# Side chain by side chain: a nanobody against a DUF3253 protein

The target is a DUF3253 domain-containing protein from Streptomyces, or possibly one domain of it.

Target sequence: MDFNITAQEEALLLRIREDLHAGSTPREDDLAAELGDEVRGRVRSLGARGWLVVRPAPDGTVYVEGLSSLAESALSNRRDVGDQ

Starting nanobody: QVQLQESGGGLVQPGGSLRLSCAASGFTFRHYIMSWVRQAPGEGREWVSYIFIMSGRAYYADSVKGRFTIARDNVKNTLYLLMDSLKSDDTAVYYCARVGFAADSITDPAGYDVWGQGTQVTVSS

This is the structural model for those sequences.
């Protein structure tokens, strides 16, 4: 898994993780409607790079089934970005 | 009522130090990249620094690298800018800003969607 993610990719992962932990499986179309079309490329890139488990939906969009287990671990290790 | 409020500006002599703070409210601070921007009299807005949400990686404009330190506290919903070795060229209004998810470039203030009122920093002998 590639650990070099951009700050915008980190932000999107954290937002998606909150949805997943709340029990939803966010759709790319719904994320784009809420956050802007620019996130579509980030969803696809994160899926291709092993951060997201992305699956096809019946209507042709994709949805996020989960974060990979390594991605969950990597984000948890970043949790203490703290006071300087 | 999404709000950013800066504090800590003031008058300081060359070589001095200041610590700016930015208190965030009305939104989930830990979901957003945060940035410092400055604007000197008669100039455009200049990106100063941004910081990753969790990893603590930080990026700086060349003009401040090695002298300024950005930090964030996701528990207190506060962004900081520690400024050392201040020069007259650092005189500006300093703004705290939130980077929107739609932003293409994190160092381009045009993509920032929430701004504070700014705090004046004046470096003068």
């Amino acid at each position: 898994m590639d650990f070099n993610i951009t700050a915008q990719e980190e932000a999107l992962l954290l937002r998606i993780r909150e949805d997943l932990h709340a029990g939803s499986t966010p759709r790319e179309d719904d994320l784009a409607a809420e956050l802007g079309d620019e996130v579509r490329g980030r969803v696809r890139s994160l899926g291709a790079r092993g951060w997201l488990v992305v699956r096809p939906a019946p209507d042709g969009t994709v949805y996020v089934e989960g974060l990979s287990s390594l991605a969950e671990s990597a984000l948890s290790n970043r949790r203490d970005v703290g006071d300087q | 009522q999404v709000q950013l409020q800066e504090s800590g500006g003031g008058l300081v002599q060359p070589g001095g130090s200041l610590r700016l703070s930015c208190a965030a409210s009305g939104f989930t601070f830990r979901h957003y990249i945060m940035s410092w921007v400055r604007q000197a009299p008669g100039e455009g807005r200049e990106w100063v620094s941004y910081i990753f949400i969790m990893s603590g990686r930080a990026y700086y404009a060349d003009s401040v690298k090695g002298r300024f330190t950005i930090a964030r506290d996701n528990v207190k919903n506060t962004l900081y800018l520690l400024m050392d070795s201040l020069k007259s060229d650092d005189t500006a209004v300093y703004y705290c800003a939130r980077v929107g998810f739609a932003a293409d470039s994190i160092t381009d203030p045009a993509g920032y969607d929430v701004w504070g009122q700014g705090t004046q920093v004046t470096v003068s002998s």

The site is helical. One stretch of the target offers nonpolar Ala7, Ala11, Leu12 and Leu14 among polar Gln8, Glu10, Arg15 and Glu18. Nearby lie its Glu34 to Arg42 segment and the region around Arg78.

Every structure and outcome here is a computational prediction, untested by experiment. Each candidate is built from the current lead and compared with it. Numbering is sequential along each chain, not an antibody scheme.

## 1. His31Ile

According to the structural model, His31Ile decreases binding. In CDR1, His31 hydrogen-bonds to the target's Glu18, which an isoleucine side chain cannot do. That may explain the loss, though the variant has no reliable pose.

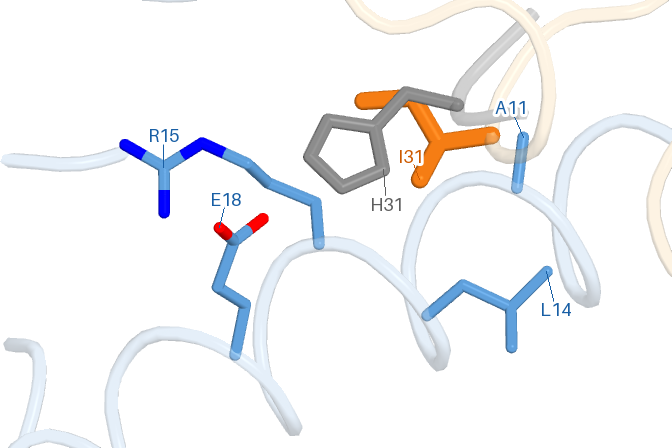
His31Ile overlaid on the earlier pose, with the old side chain gray, the new one orange, and target Ala11, Leu14, Arg15 and Glu18 blue. These views use one predicted model apiece and draw its polar contacts as dashes; only those that persist from model to model count as bonds in the text.

## 2. Ser105Asp/Ile106Val

Predicted binding after Ser105Asp/Ile106Val is much stronger, making this the current lead. In CDR3, position 105 makes no lasting contact before or after. Val106 keeps isoleucine's contact with target Gln8 but loses Ala7, while the binder's His31 gains contact with target Arg15. These small changes don't explain so large a gain, and neither mutation can be credited alone.

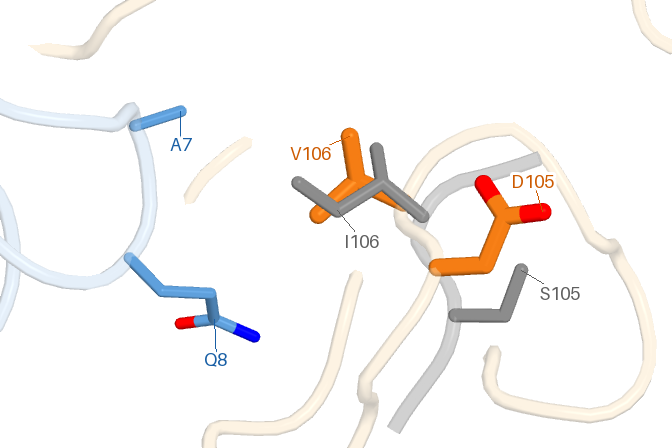
Ser105Asp/Ile106Val with target Ala7 and Gln8.

## 3. Ile33Phe

Next is Ile33Phe: predicted affinity worsens sharply. Ile33, in CDR1, rests against target Ala7 and Gln8. An aromatic ring may be too bulky so near the helix, but the model cannot place this variant with confidence.

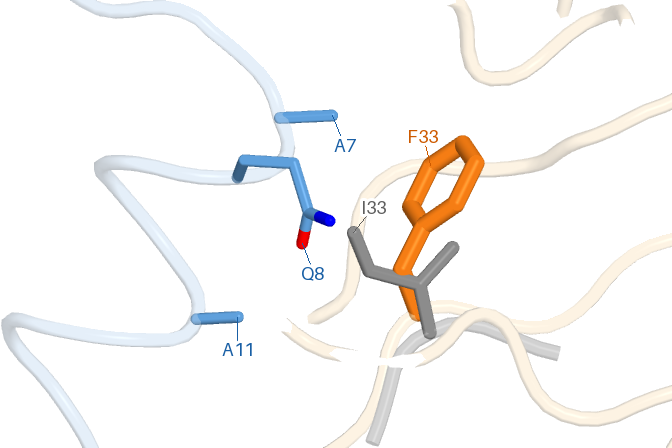
Ile33Phe with target Ala7, Gln8 and Ala11.

## 4. Arg30Thr

For the Arg30Thr variant, binding is expected to deteriorate greatly. Arg30 forms a salt bridge with target Glu18, and short, neutral threonine cannot replace it. No dependable pose emerges, so this explanation remains an inference.

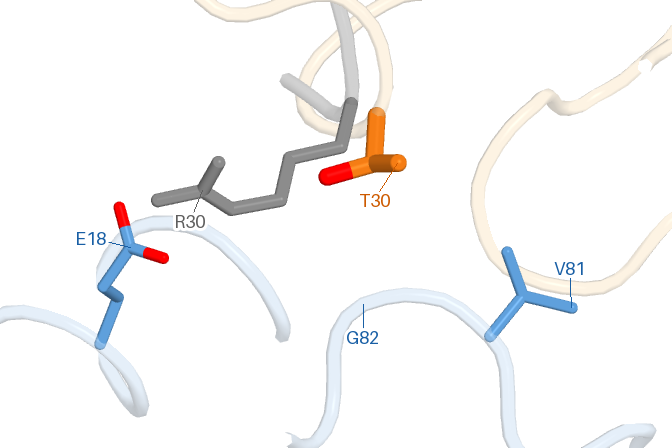
Arg30Thr overlaid on the earlier pose, with target Glu18, Val81 and Gly82.

## 5. Ile53Arg

According to the model, Ile53Arg greatly decreases binding. Ile53, in CDR2, covers target Ala11 and Leu14 while its backbone hydrogen-bonds to Glu10. A long, charged side chain probably suits that nonpolar patch poorly, although the variant's placement is uncertain.

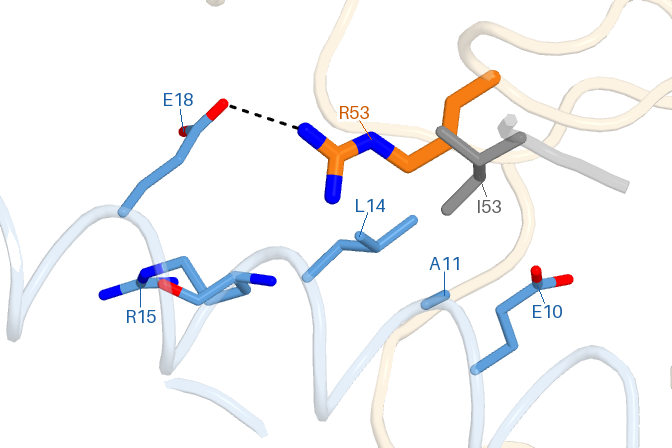
Ile53Arg with target Glu10, Ala11, Leu14, Arg15 and Glu18.

## 6. His31Asn

Computed binding after His31Asn is weaker. Asparagine keeps the hydrogen bond to target Glu18 but loses histidine's packing against Arg15 and Glu18. The binder's Arg30 salt bridge also disappears. The ring's shape seems to matter alongside its polarity.

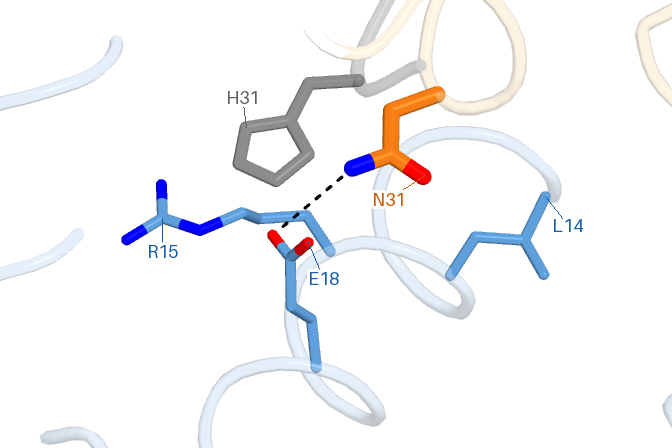
His31Asn with target Leu14, Arg15 and Glu18.

## 7. Ile33Val

With Ile33Val, predicted affinity improves, and the mutation is carried forward. Valine, one carbon smaller, keeps contact with target Ala7 and releases Gln8. The binder's Tyr50 now reaches that alanine too, suggesting that less bulk lets a neighbour settle closer.

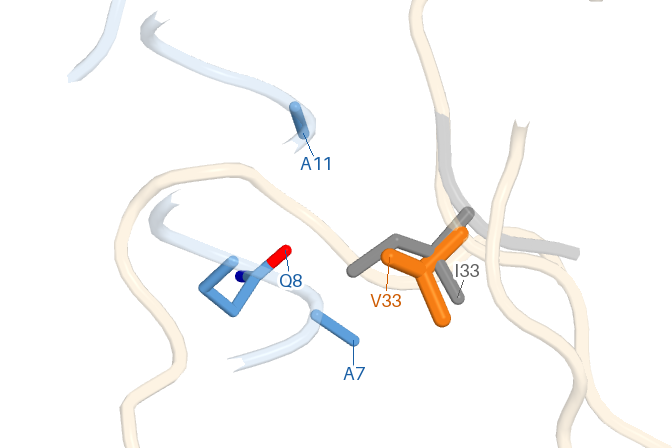
Ile33Val with target Ala7, Gln8 and Ala11.

## 8. Tyr50Met/Phe52Asn

For Tyr50Met/Phe52Asn, modelled binding deteriorates severely. Met50 only grazes target Ala7. Phe52 lay across target Thr6, Ala7 and Glu10, whereas Asn52 meets only Ala7. The binder's Ser55 loses its backbone hydrogen bond to target Glu10, though its Arg72 gains contact with target Val81. Lost aromatic packing is a plausible cause, but the two mutations cannot be separated.

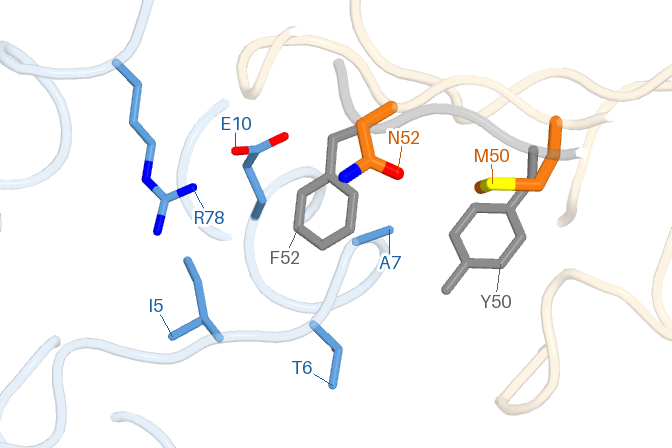
Tyr50Met/Phe52Asn with target Thr6, Ala7, Glu10 and Arg78.

## 9. Val33Ile/Phe52Leu

The model indicates that Val33Ile/Phe52Leu greatly decreases binding. Ile33 regains target Gln8, while Leu52 keeps only Ala7 of phenylalanine's partners. CDR2 loosens elsewhere: Tyr50 leaves target Ala7, Met54 leaves target Arg78, and Ile53 loses its backbone bond to target Glu10. Undoing candidate 7 probably contributes, leaving leucine's share unclear.

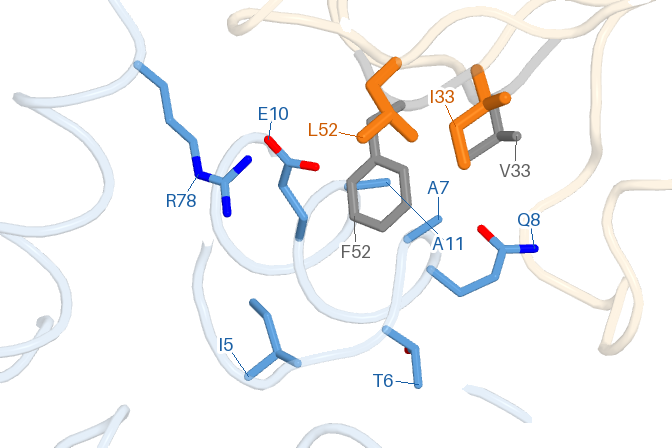
Val33Ile/Phe52Leu with target Thr6, Ala7, Gln8, Glu10 and Arg78.

## 10. Phe52Ile

Binding after Phe52Ile is predicted to be stronger, and this becomes the current lead. The pose shifts, with Ile52 trading target Thr6 for Ala11 while keeping Ala7 and Glu10. The binder's Ile53 loses its contacts, but CDR1 gains hydrogen bonds: His31 to target Arg15 and Glu34, and Tyr32 to the backbone of that glutamate. The compact, branched side chain may be what permits this new seating.

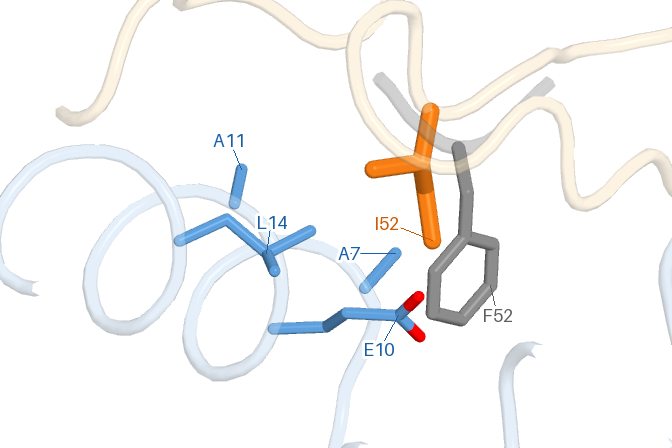
Phe52Ile, with the old binder overlaid on the new pose, beside target Ala7, Glu10, Ala11 and Leu14.

## 11. Arg57Lys

Next is Arg57Lys: predicted affinity is roughly maintained, and the current lead keeps arginine. Both side chains form a salt bridge with target Glu10 and lie against target Arg78. Lysine gives up a hydrogen bond to the Arg78 backbone, but avoids the close approach of like charges and also touches target Arg79. These effects may cancel.

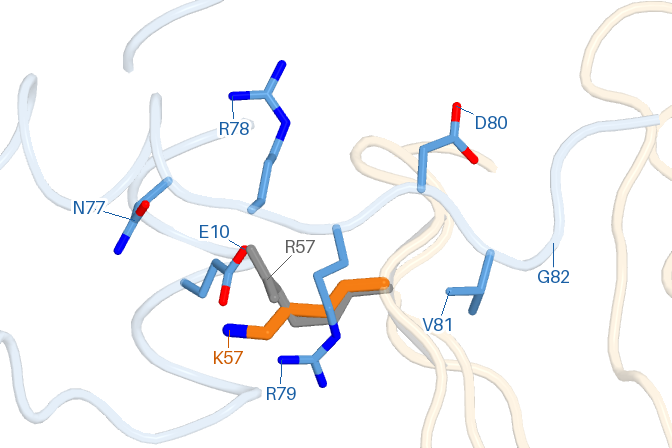
Arg57Lys with target Glu10, Arg78 and Arg79.

## 12. Ser55Thr

For the Ser55Thr variant, binding is expected to deteriorate. Serine hydrogen-bonds to target Glu10, whereas threonine leans on Leu14 instead, and the binder's Ile52 loses target Ala11. The added methyl group may steer the hydroxyl away from its partner.

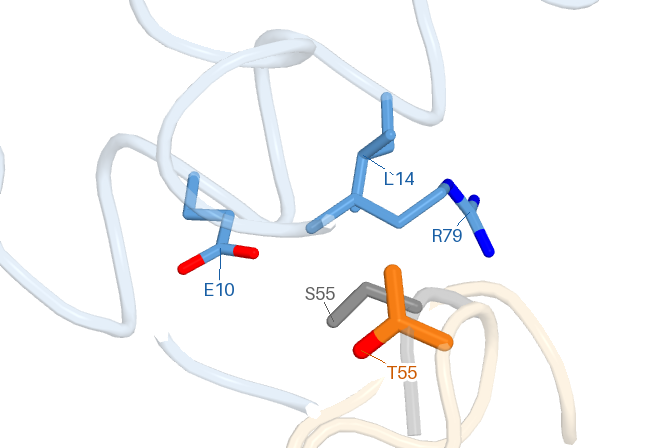
Ser55Thr with target Glu10, Leu14 and Arg79.

## 13. Met54Pro

According to the model, Met54Pro decreases binding sharply. Methionine lies against target Leu14, while proline finds no stable partner. In CDR1, Tyr32 loses target Glu34 and Leu35, and Val33 loses target Ala7, although Arg30 adds packing with target Glu18. Proline's constrained backbone may disturb the fit beyond its own loop.

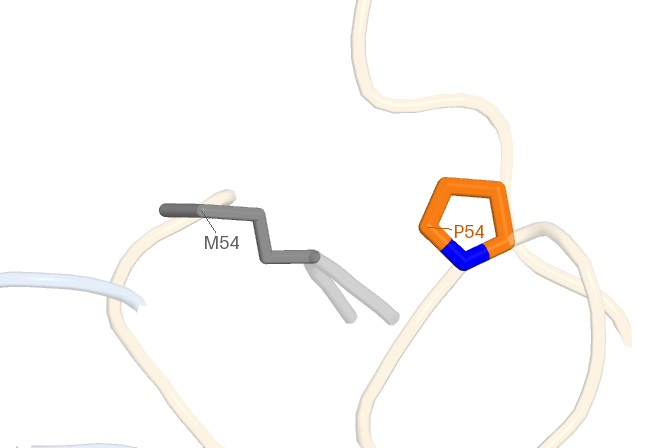
Met54Pro, with the old binder overlaid on the new pose and no target residue near enough to draw.

## 14. Val33Ile/Ile53Ala

Computed binding after Val33Ile/Ile53Ala is much weaker. Ile33 adds target Gln8 and Ala11, and Ala53 reaches target Ala11 where Ile53 had no steady partner. Yet the binder's His31 and Tyr32 lose their hydrogen bonds to target Glu34, and Tyr32 leaves target Leu35. The pair apparently gains local contact at the expense of the wider fit.

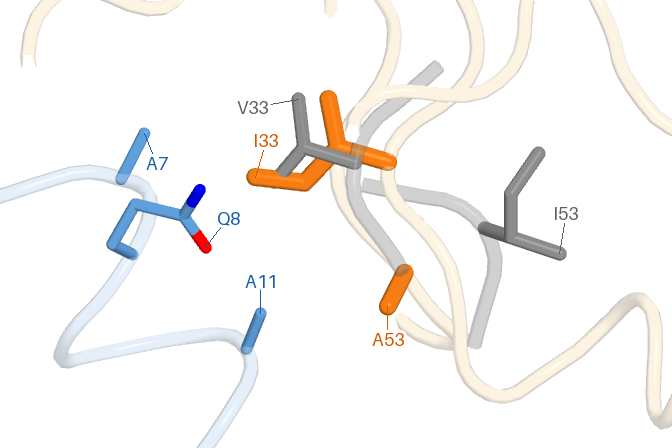
Val33Ile/Ile53Ala with target Ala7, Gln8 and Ala11.

## 15. His31Asn/Met54Tyr

With His31Asn/Met54Tyr, predicted affinity worsens greatly. His31 hydrogen-bonds to target Arg15, Glu18 and Glu34, whereas Asn31 merely brushes target Ala11. The binder's Tyr32 also loses its bond to target Glu34. Tyr54 retains methionine's contact with target Leu14. The contacts and candidate 6 point toward position 31, but tyrosine's effect is not isolated.

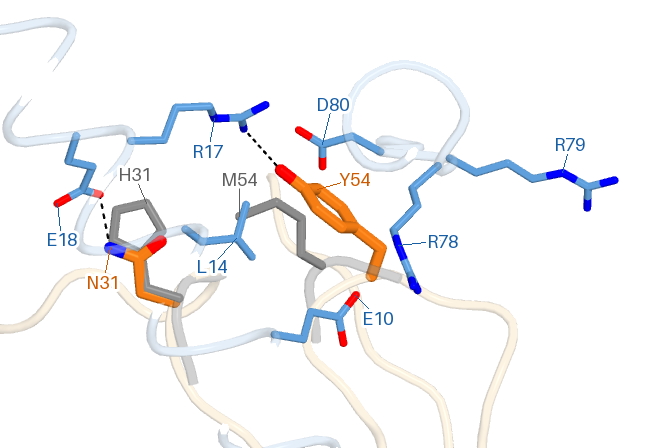
His31Asn/Met54Tyr, with the old binder overlaid on the new pose, beside target Glu10, Leu14, Arg17 and Glu18.

## 16. Phe101Gln

For the Phe101Gln variant, modelled binding deteriorates. Phe101, in CDR3, nestles among target Gln8, Ala11, Leu12, Leu35 and Val39, of which glutamine retains only Leu35. It keeps the backbone hydrogen bond to target Arg42 and adds another through its side chain, but the binder's Ala103 and Asp104 lose their links to that arginine. A polar amide seems a poor substitute in this largely hydrophobic pocket.

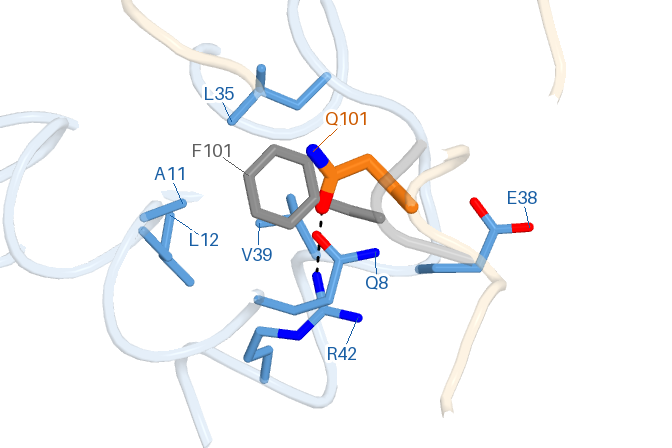
Phe101Gln with target Gln8, Ala11, Leu12, Leu35, Val39 and Arg42.

## What the target wants

The best design is candidate 10, carrying Ile33Val/Phe52Ile/Ser105Asp/Ile106Val. It is predicted to bind far better than the start, with a confidently modelled interface.

Final sequence: QVQLQESGGGLVQPGGSLRLSCAASGFTFRHYVMSWVRQAPGEGREWVSYIIIMSGRAYYADSVKGRFTIARDNVKNTLYLLMDSLKSDDTAVYYCARVGFAADDVTDPAGYDVWGQGTQVTVSS

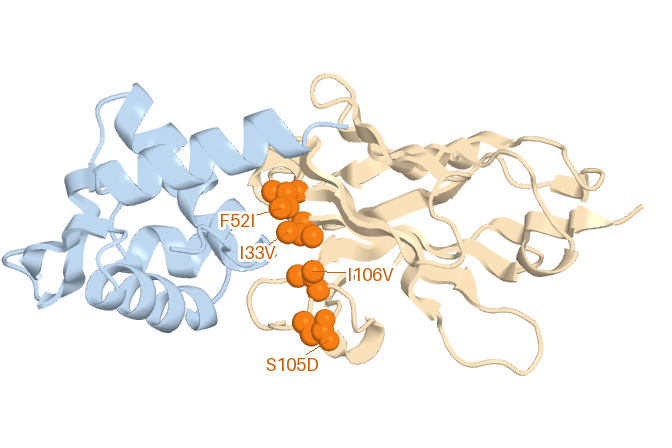
The final complex, with the target pale blue, the binder pale orange and side chains that differ from the start as orange spheres.

The predictions favor a closely fitted nonpolar centre. On the binder, that means an aromatic ring at 101, compact branched side chains at 33 and 52 over target Ala7, and flexible methionine at 54 against target Leu14. The binder's Asp105 and Val106 are favored as a pair.

Around that centre, they favor polar partners: Arg30 for target Glu18, His31 for target Arg15, Glu18 and Glu34, and Ser55 plus arginine or lysine at 57 for target Glu10. The CDR3 backbone engages target Gln8 and Arg42, with the binder's Asp104 adding a salt bridge to the latter.

They disfavor extra bulk at binder positions 33 and 55, arginine at 53, proline at 54, glutamine at 101, and giving up the charge at 30 or the histidine at 31. They also warn against trading the CDR1 hydrogen bonds for extra local packing.